# Designing a minibinder against Cas2

The target is the CRISPR-associated endonuclease Cas2 from the Parcubacteria group, possibly just one domain of it, and the binder is a 71-residue miniprotein.

Target sequence: MRLPITDEFLWKLYDFTEELDKTYDFFAPRTPYEIVYPEIHRLKREYQRSSARTGFSQFVQNLQNRGYIQVKALKGTRGVILTPKGAERALRIKLKFVKKKKRKDNKWIMIIFDIPEKQRRARELFRNALINLGYQKLQKSVWVCPYDVHKETEEAIRAYRSIPYVKLFIIEEII

Starting binder sequence: MVRIKLFEDGRLIARIVPDVSVEESLRDVDDLSRFIRRSEGDAADVTVEIRQDGDVVNAVIRIRHRRRRRQ

Co-folded model of the target and the binder:
């Protein structure tokens, strides 16, 4: 499946940022010295290998104007930072293309969460993320998944952190 | 070892065998029951029974919805 250039770029930027720091939290508030960023020339090289017709500088400006990224001068170079909006879009695309591989232990992941009614949009987005990962509803706030997606589940939890109570379990059997 | 069964309105909906110590598993039972109680609020009663049978600890969590709130 071929992705739109914006989605492909944001997904790659997400991955490059994780290469620099695997524990990087795209959705937490942070101070300037906590910012992790890929260098802009690396991103330009990847962009030029695509079939895009728009010049890199204009493409980056458009994404920045739309609020998906920021370009910052840091340590004598320029870095590209995903905003929370850009990271959410990148994650949403990434989750659609997760390889749904059954767990080798034949067990399931169970997630239990409490989502306040006043956070209805976050609830919908989180539930859609779980559906994309292969979760199915067992009971009101209890969802289960037979796939090896624990890491991706944790990413979704961080992305929609307005959900105050989440607990994960590994379970032996669904009836 | 600890074995957990989750019932909803008399129906067994999950069997959980925690992959952690007995102590940690019992904390997980407590966490699970408290979380379900908070999620259900007044809509359901949540009870926990814990019985030791030799070297196996059986924990049963039961969710019972109140009939007047079926709608």

The site consists mostly of β-strands. The target's Met110, Ile112, Leu138, Val142, Phe169 and Ile171 provide a nonpolar surface, accompanied by the polar Asp114, Gln139, Lys140, Ser141, Tyr165 and Lys167. In the starting design, the binder's second strand runs along the target's last strand, which ends at Ile175, and its first helix lies across the site.

All structures and outcomes here come from computer prediction, not measurement, and real binding may differ. Each trial makes one or more swaps in the reference, meaning the best design so far, and is compared with it. Swaps always refer to binder residues.

## 1. Ala14Asp

With Ala14Asp, predicted affinity falls, and the starting design remains the reference. Ala14, on the binder's second strand, only grazes the target's Met110, Leu138 and Glu173. The variant cannot be placed reliably, so its contacts are unknown. A carboxylate would plausibly be uncomfortable between two nonpolar side chains and another acid.

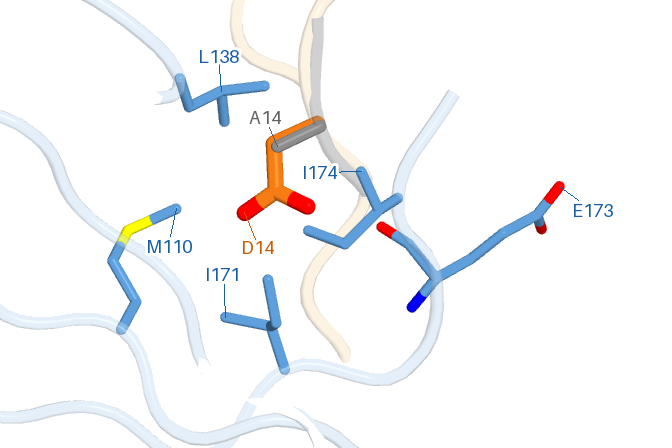
Ala14Asp laid onto the earlier design's pose near Met110, Leu138 and Glu173, with the old side chain gray, the new one orange and target residues blue. In every panel, a dashed line is a polar contact in that particular model; the text follows the consensus of the predictions, so the two can differ.

## 2. Arg15Gly/Val17His/Asp28Ala/Phe35Lys

This combination is predicted to bind worse and is dropped. In the reference, strand residue Arg15 makes backbone hydrogen bonds with the target's Glu172 and Glu173 and a salt bridge to Glu173, while Val17 rests against Glu172. On the helix, Asp28 pairs with the target's Lys167 and touches Phe169, and Phe35 meets Ile112, Asp114 and Tyr165.

The variant's position on the target is uncertain. Glycine tends to weaken strands and lysine is a poor stand-in for an aromatic ring, but no single swap can be blamed.

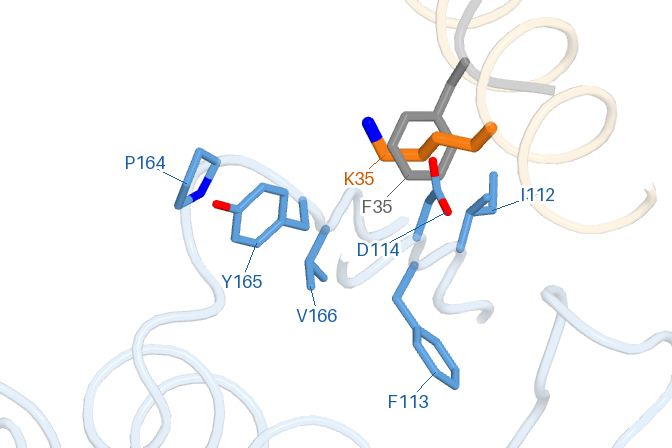
Phe35Lys beside the target's Ile112, Asp114 and Tyr165.

## 3. Phe35Tyr

Phe35Tyr leaves predicted affinity about level, so the reference is unchanged. The ring keeps the target's Ile112 and Tyr165 as neighbours and trades Asp114 for Lys167. Elsewhere, the binder's Ile13 gains a backbone hydrogen bond with the target's Ile175. The added hydroxyl appears to be accommodated without any net benefit in this design.

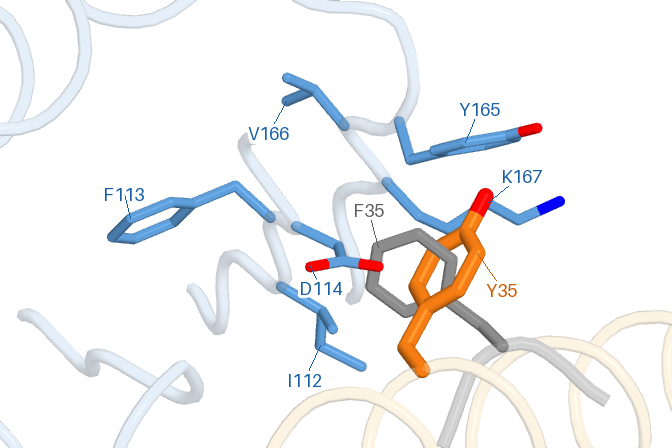
Phe35Tyr with the target's Ile112, Asp114, Tyr165 and Lys167.

## 4. Glu8Pro/Val17Ile/Leu32Trp/Glu40Arg

Together these swaps weaken the modelled interaction, and none is kept. In the reference, Glu8 on the first strand brushes the target's Gln139, and Val17 touches Glu172. On the helix, Leu32 sits against the target's Ile112, and Glu40 forms a hydrogen bond to Gln139 and a salt bridge to Lys140.

No dependable binding mode emerges for the variant. Proline could disrupt the strand, tryptophan could crowd the helix face, and arginine puts a positive charge near Lys140. The trial cannot separate these possibilities.

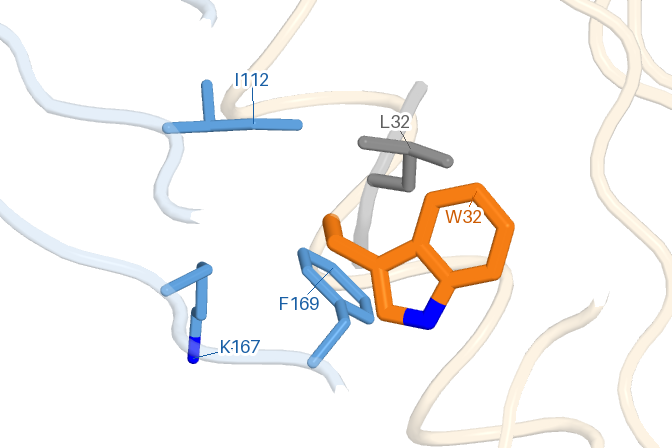
Leu32Trp near the target's Ile112, Lys167 and Phe169.

## 5. Asp28Leu

Predicted affinity rises with Asp28Leu, and this variant becomes the reference. The helix gives up a salt bridge to the target's Lys167, keeps its contact with Phe169 and now reaches Met110. An uncharged side chain probably suits this nonpolar patch better than a carboxylate, which is costly to take out of water.

The strand pairing also shifts. The binder's Arg15 loses its backbone bonds to the target's Glu172 and Glu173, along with its salt bridge. Instead, Val17 bonds to the backbone of Glu172, and Asp19 bonds to the backbone of Ile170 and pairs with Lys107. Some of the gain may come from this rearrangement.

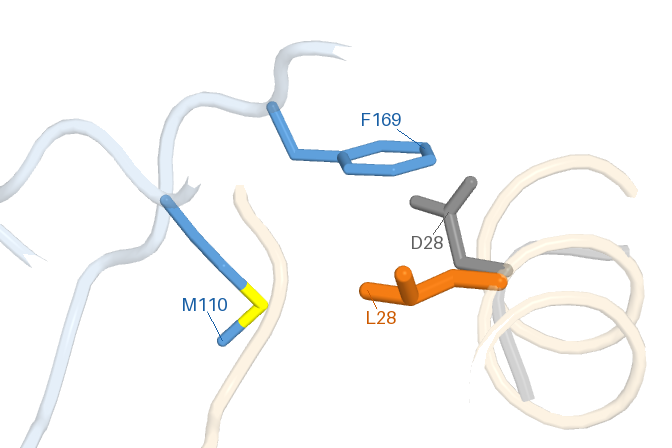
Asp28Leu beside the target's Met110 and Phe169, with the old binder laid onto the new pose.

## 6. Arg15Glu

Arg15Glu is predicted to be harmless but brings no gain, and it is not adopted. Arg15 now lies against the target's Ile175, whereas glutamate touches Ile174 and bonds to its backbone. On the helix, Phe35 trades the target's Tyr165 for Lys167, and Glu40 loses some contact with Lys140. Tolerance of a full charge reversal suggests that charge matters little at position 15 in this arrangement.

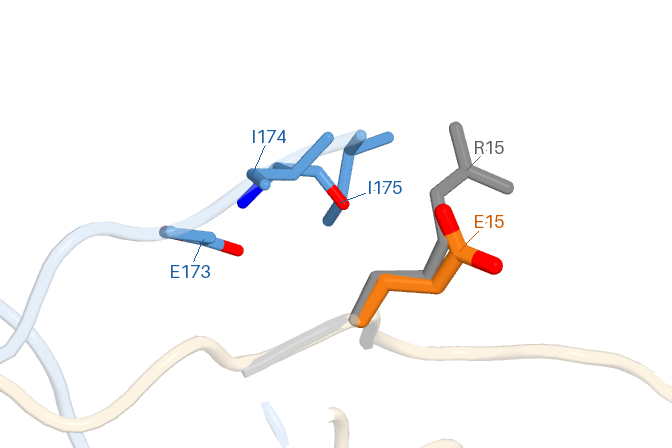
Arg15Glu alongside the target's Glu173, Ile174 and Ile175.

## 7. Ile16Val

The modelled interaction is essentially unchanged by Ile16Val, so isoleucine stays. Valine keeps the contact with the target's Ile171 and adds Met110, while the binder's Arg15 regains its salt bridge to Glu173. Both side chains are nonpolar, β-branched and well suited to strands, which may explain why either serves.

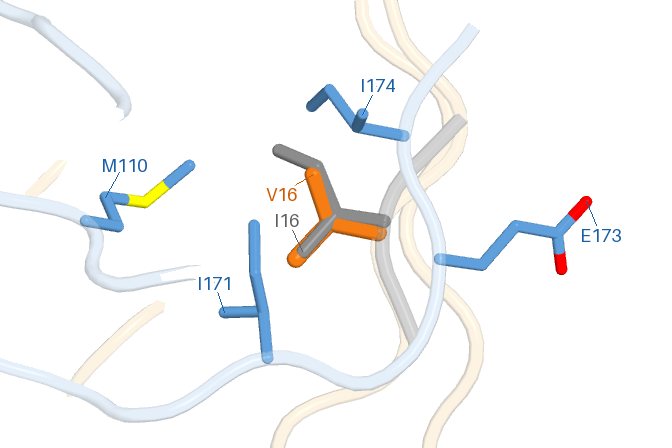
Ile16Val next to the target's Met110 and Ile171.

## 8. Leu28Phe

Leu28Phe is predicted to be harmful, and the reference keeps leucine. The ring retains the target's Met110 and Phe169 and adds Ile112, while the binder's Ala14 settles against Leu138. These added contacts do not explain the loss. A large, rigid ring may simply fit less comfortably between the helix and the target.

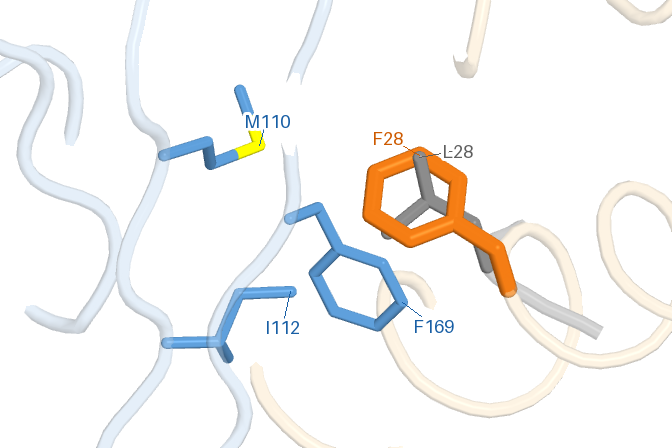
Leu28Phe among the target's Met110, Ile112 and Phe169.

## 9. Phe35Tyr

Made in the Leu28 design, Phe35Tyr is predicted to bind better and becomes the new reference. The ring stays against the target's Ile112 and Phe113 and exchanges Tyr165 for Asp114. A hydroxyl could suit this partly polar edge of the site, although no hydrogen bond from it is seen. The same swap was neutral in trial 3, so its value seems to depend on the arrangement that came with Leu28.

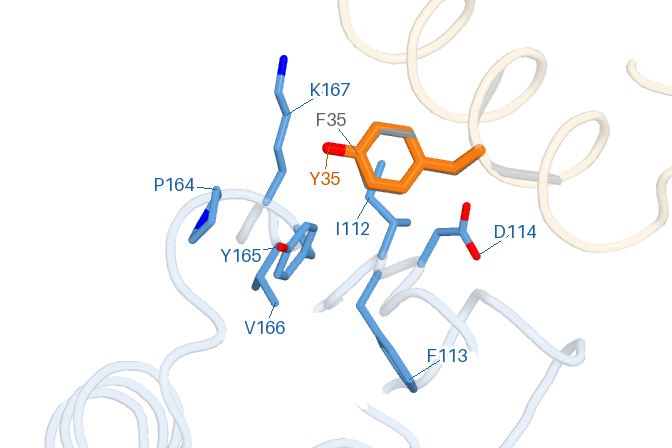
Phe35Tyr with the target's Ile112, Phe113, Asp114 and Tyr165.

## 10. Leu32Lys

Predicted affinity falls sharply with Leu32Lys, which is discarded. In the reference, Leu32 reaches from the helix to the target's Met110 and Val142. With lysine, the prediction no longer settles on a trustworthy complex. The likely cause is a charge placed in the nonpolar middle of the interface, and here a single swap accounts for the loss.

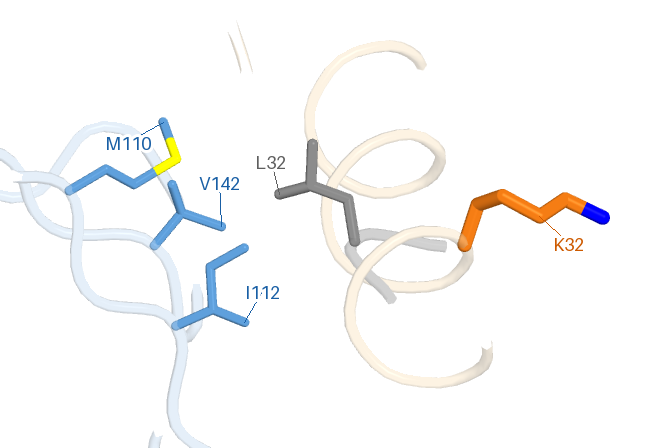
Leu32Lys facing the target's Met110, Ile112 and Val142.

## 11. Asp19Glu/Leu32Phe/Tyr35His/Ser39Asn

The modelled interaction gets much weaker with this set, and the reference stands. In the binder's loop, Glu19 keeps the salt bridge to the target's Lys107 but loses the contact with Glu172 and the backbone bond to Ile170. On the helix, Phe32 keeps the target's Val142 and trades Met110 for Ile112, while His35 keeps Ile112 and Asp114 but loses Phe113. Asn39 preserves the hydrogen bond to Ser141 and adds one to the backbone of Lys140.

The binder's Leu28 also leaves Met110, and its Asp31 loses some contact with Lys167. A poorer seating of the helix may outweigh the new hydrogen bond, but the damage cannot be assigned to one swap.

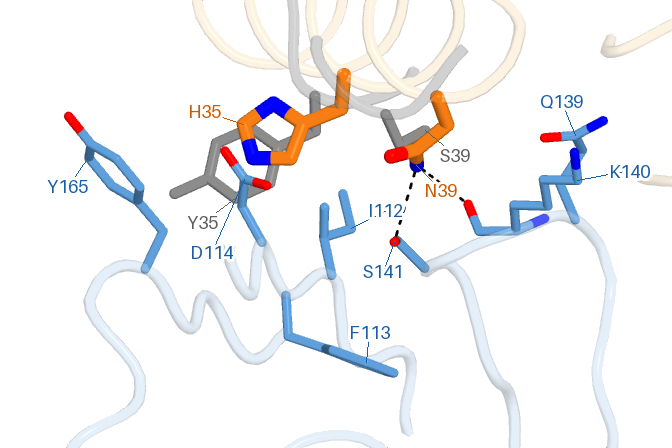
Tyr35His and Ser39Asn near the target's Ile112, Phe113, Asp114, Lys140 and Ser141.

## 12. Asp31Ala

Asp31Ala is predicted to bind worse, so aspartate is retained. Alanine still touches the target's Lys167 from the helix but cannot form the salt bridge. Contact with the target's Met110 passes from the binder's Leu28 to Ile16, and Arg34 is no longer close to the like-charged Lys167. In this design, the lost ion pair or the shift around Met110 may cost more than that relief returns.

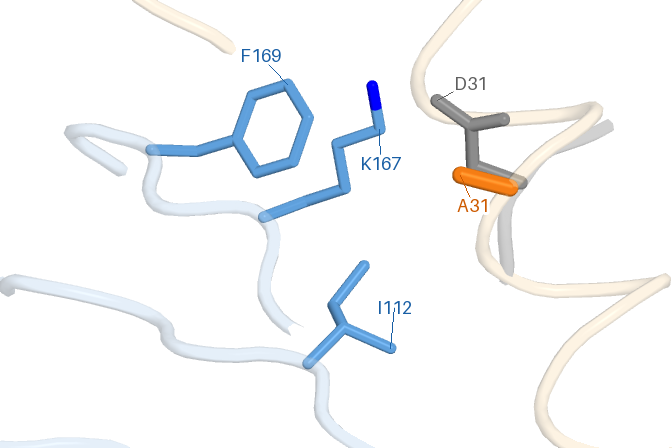
Asp31Ala beside the target's Ile112, Lys167 and Phe169.

## 13. Arg15Trp

Arg15Trp lowers predicted affinity and is not carried forward. Like arginine, tryptophan lies against the target's Ile175. It adds a backbone hydrogen bond to that residue, and the binder's Val17 gains one with Glu173, so the contacts do not account for the result. Since glutamate was tolerated, this position may prefer a flexible polar side chain to a bulky ring.

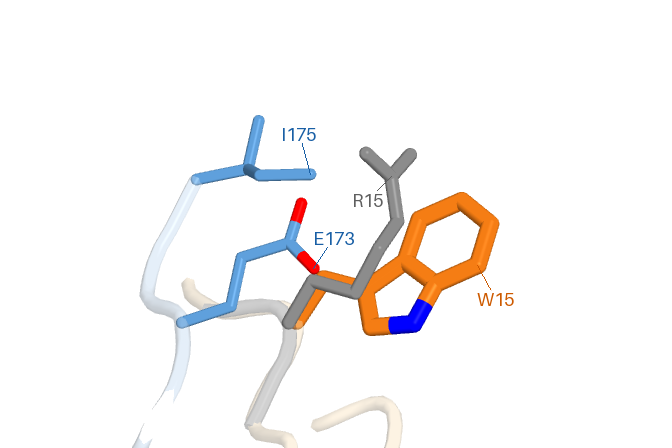
Arg15Trp near the target's Glu173 and Ile175.

## 14. Ile13Leu/Pro18Gln/Leu28Asn/Leu32Ile

This combination strengthens the modelled interaction, and all of its swaps enter the reference. On the strand, Leu13 touches the target's Gln139 as isoleucine did. Pro18 only skimmed Ile170 and Ile171, whereas Gln18 hydrogen-bonds to the backbone of Ile170 and lies against Ile171. On the helix, Asn28 keeps the target's Phe169 but loses Met110. Ile32 keeps Met110, gives up Val142 and gains Ile112 and Phe169.

The binder's Arg15 and Val17 gain backbone bonds to the target's Ile175 and Glu173, respectively, and Ala14 meets Leu138. Val17 loses some contact with Glu172, and Asp19 parts from Lys107. Removing proline may make for a more regular strand, and Ile32 may cover the nonpolar patch well enough for a neutral polar residue to serve at position 28. Neither idea is tested alone.

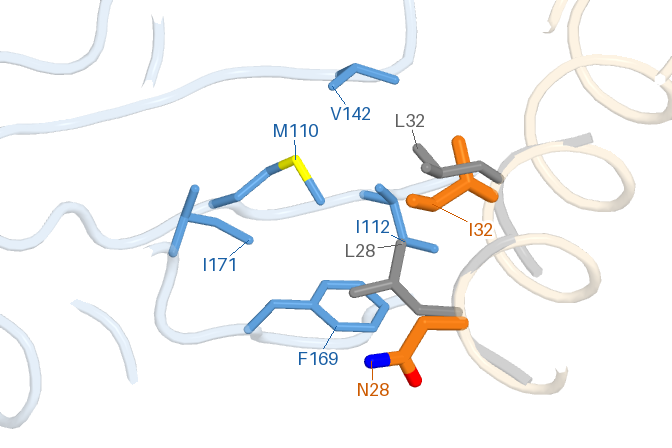
Leu32Ile and Leu28Asn over the target's Met110, Ile112, Val142 and Phe169.

## 15. Arg15Lys

With Arg15Lys, predicted affinity holds steady, and the reference keeps arginine. Both residues make the same backbone hydrogen bond with the target's Ile175. That bond needs no particular side-chain atoms, which is consistent with one long, flexible residue replacing another.

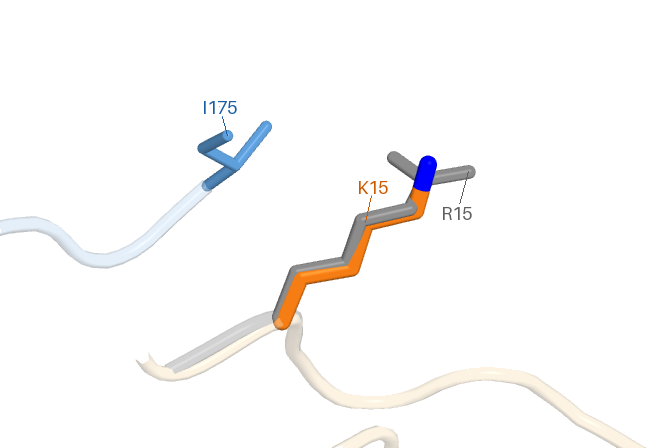
Arg15Lys next to the target's Ile175.

## 16. Val17Ala/Gln18Glu/Asn28Asp/Ile32Lys

This variant is predicted to bind far worse and is set aside. In the reference, Val17 pairs with the backbone of the target's Glu172 and Glu173, and Gln18 engages Ile170 and Ile171. Asn28 touches the target's Phe169, and Ile32 covers Met110, Ile112 and Phe169.

The variant has no credible placement from which to read contacts. Lysine at position 32 is a strong suspect, given trial 10, but the new acids near nonpolar target residues and alanine's lower strand propensity could also contribute.

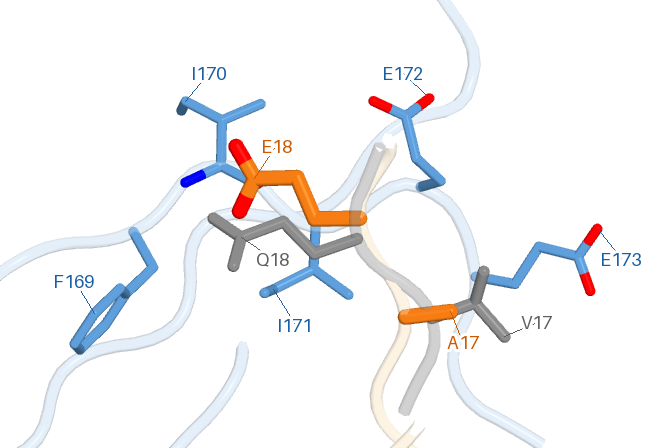
Gln18Glu and Val17Ala laid onto the earlier design's pose, along the target's Ile170, Ile171, Glu172 and Glu173.

## 17. Asp31Ala

In the current reference, Asp31Ala is predicted to be harmless, though it offers no gain and is not kept. As in trial 12, the salt bridge to the target's Lys167 disappears, the contact remains, and the binder's Arg34 is no longer near that lysine. This time no contact with the target's Met110 is lost. The interface formed in trial 14 may depend less on the ion pair.

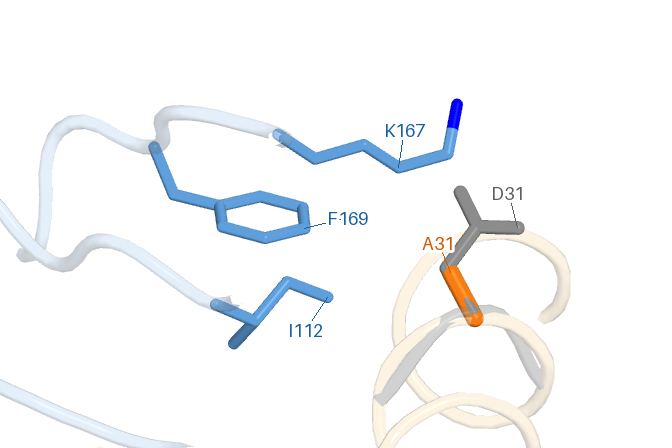
Asp31Ala with the target's Ile112, Lys167 and Phe169.

## 18. Glu49Thr

Glu49Thr makes no appreciable difference to the modelled interaction, and the reference is unchanged. Position 49 lies on the binder's third strand, where neither side chain makes a lasting contact with the target. That probably explains why losing the charge has so little effect.

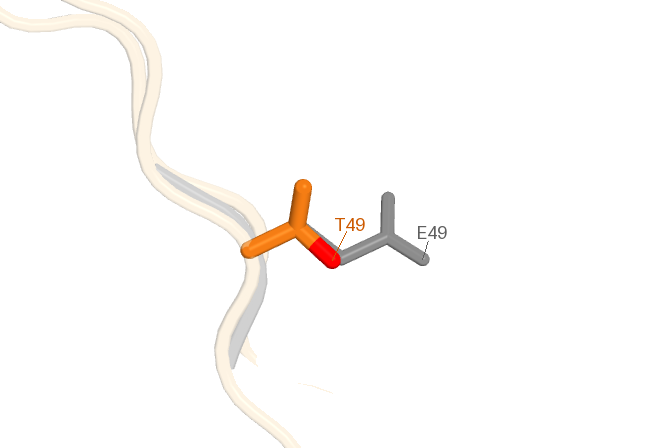
Glu49Thr, with no target residue close enough to be drawn.

## The final design

The best design is the one from trial 14. It differs from the start by Ile13Leu/Pro18Gln/Asp28Asn/Leu32Ile/Phe35Tyr, is predicted to bind far better, and has a confidently modelled interface.

Final binder sequence: MVRIKLFEDGRLLARIVQDVSVEESLRNVDDISRYIRRSEGDAADVTVEIRQDGDVVNAVIRIRHRRRRRQ

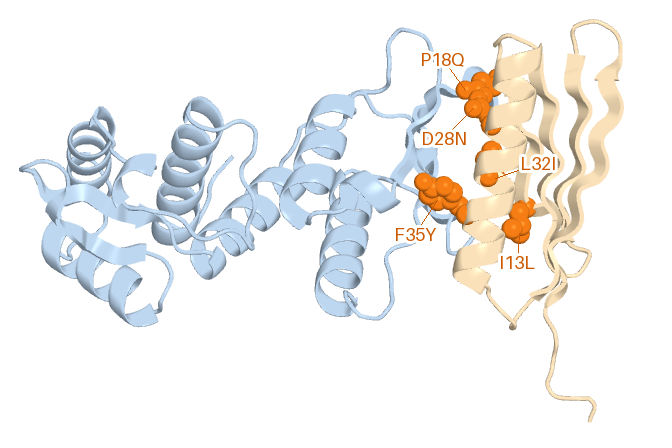
The whole final complex, with the target pale blue, the binder pale orange and the side chains that differ from the start as orange spheres.

## What this target wants

The predictions favor a binder strand paired with the target's Ile170 to Ile175, with backbone bonds from binder positions 15 and 17. Position 14 does better as alanine than aspartate beside the target's Leu138, and position 16 takes isoleucine or valine against Ile171. Position 15 accepts flexible side chains of either charge, but tryptophan is disfavored. Glutamine at position 18 belongs to the best combination, without having been tested alone.

On the helix, they favor an aliphatic residue at position 32, over the target's Met110, Ile112 and Phe169. Lysine there is the clearest thing to avoid. Position 28 does best with a medium-sized, uncharged side chain: leucine, or asparagine in the final combination, rather than aspartate or phenylalanine. Position 35 suits an aromatic ring against the target's Ile112 and Phe113, with tyrosine matching or beating phenylalanine depending on the surrounding design.

Around this core, the final model pairs the binder's Asp31 with the target's Lys167, Arg38 with Asp114, Ser39 with Ser141, and Glu40 with Gln139 and Lys140. Of these binder residues, only Asp31 is swapped on its own, and its predicted value depends on context. Overall, the predictions favor a well-paired strand and a snug nonpolar helix face, with charges kept to the rim.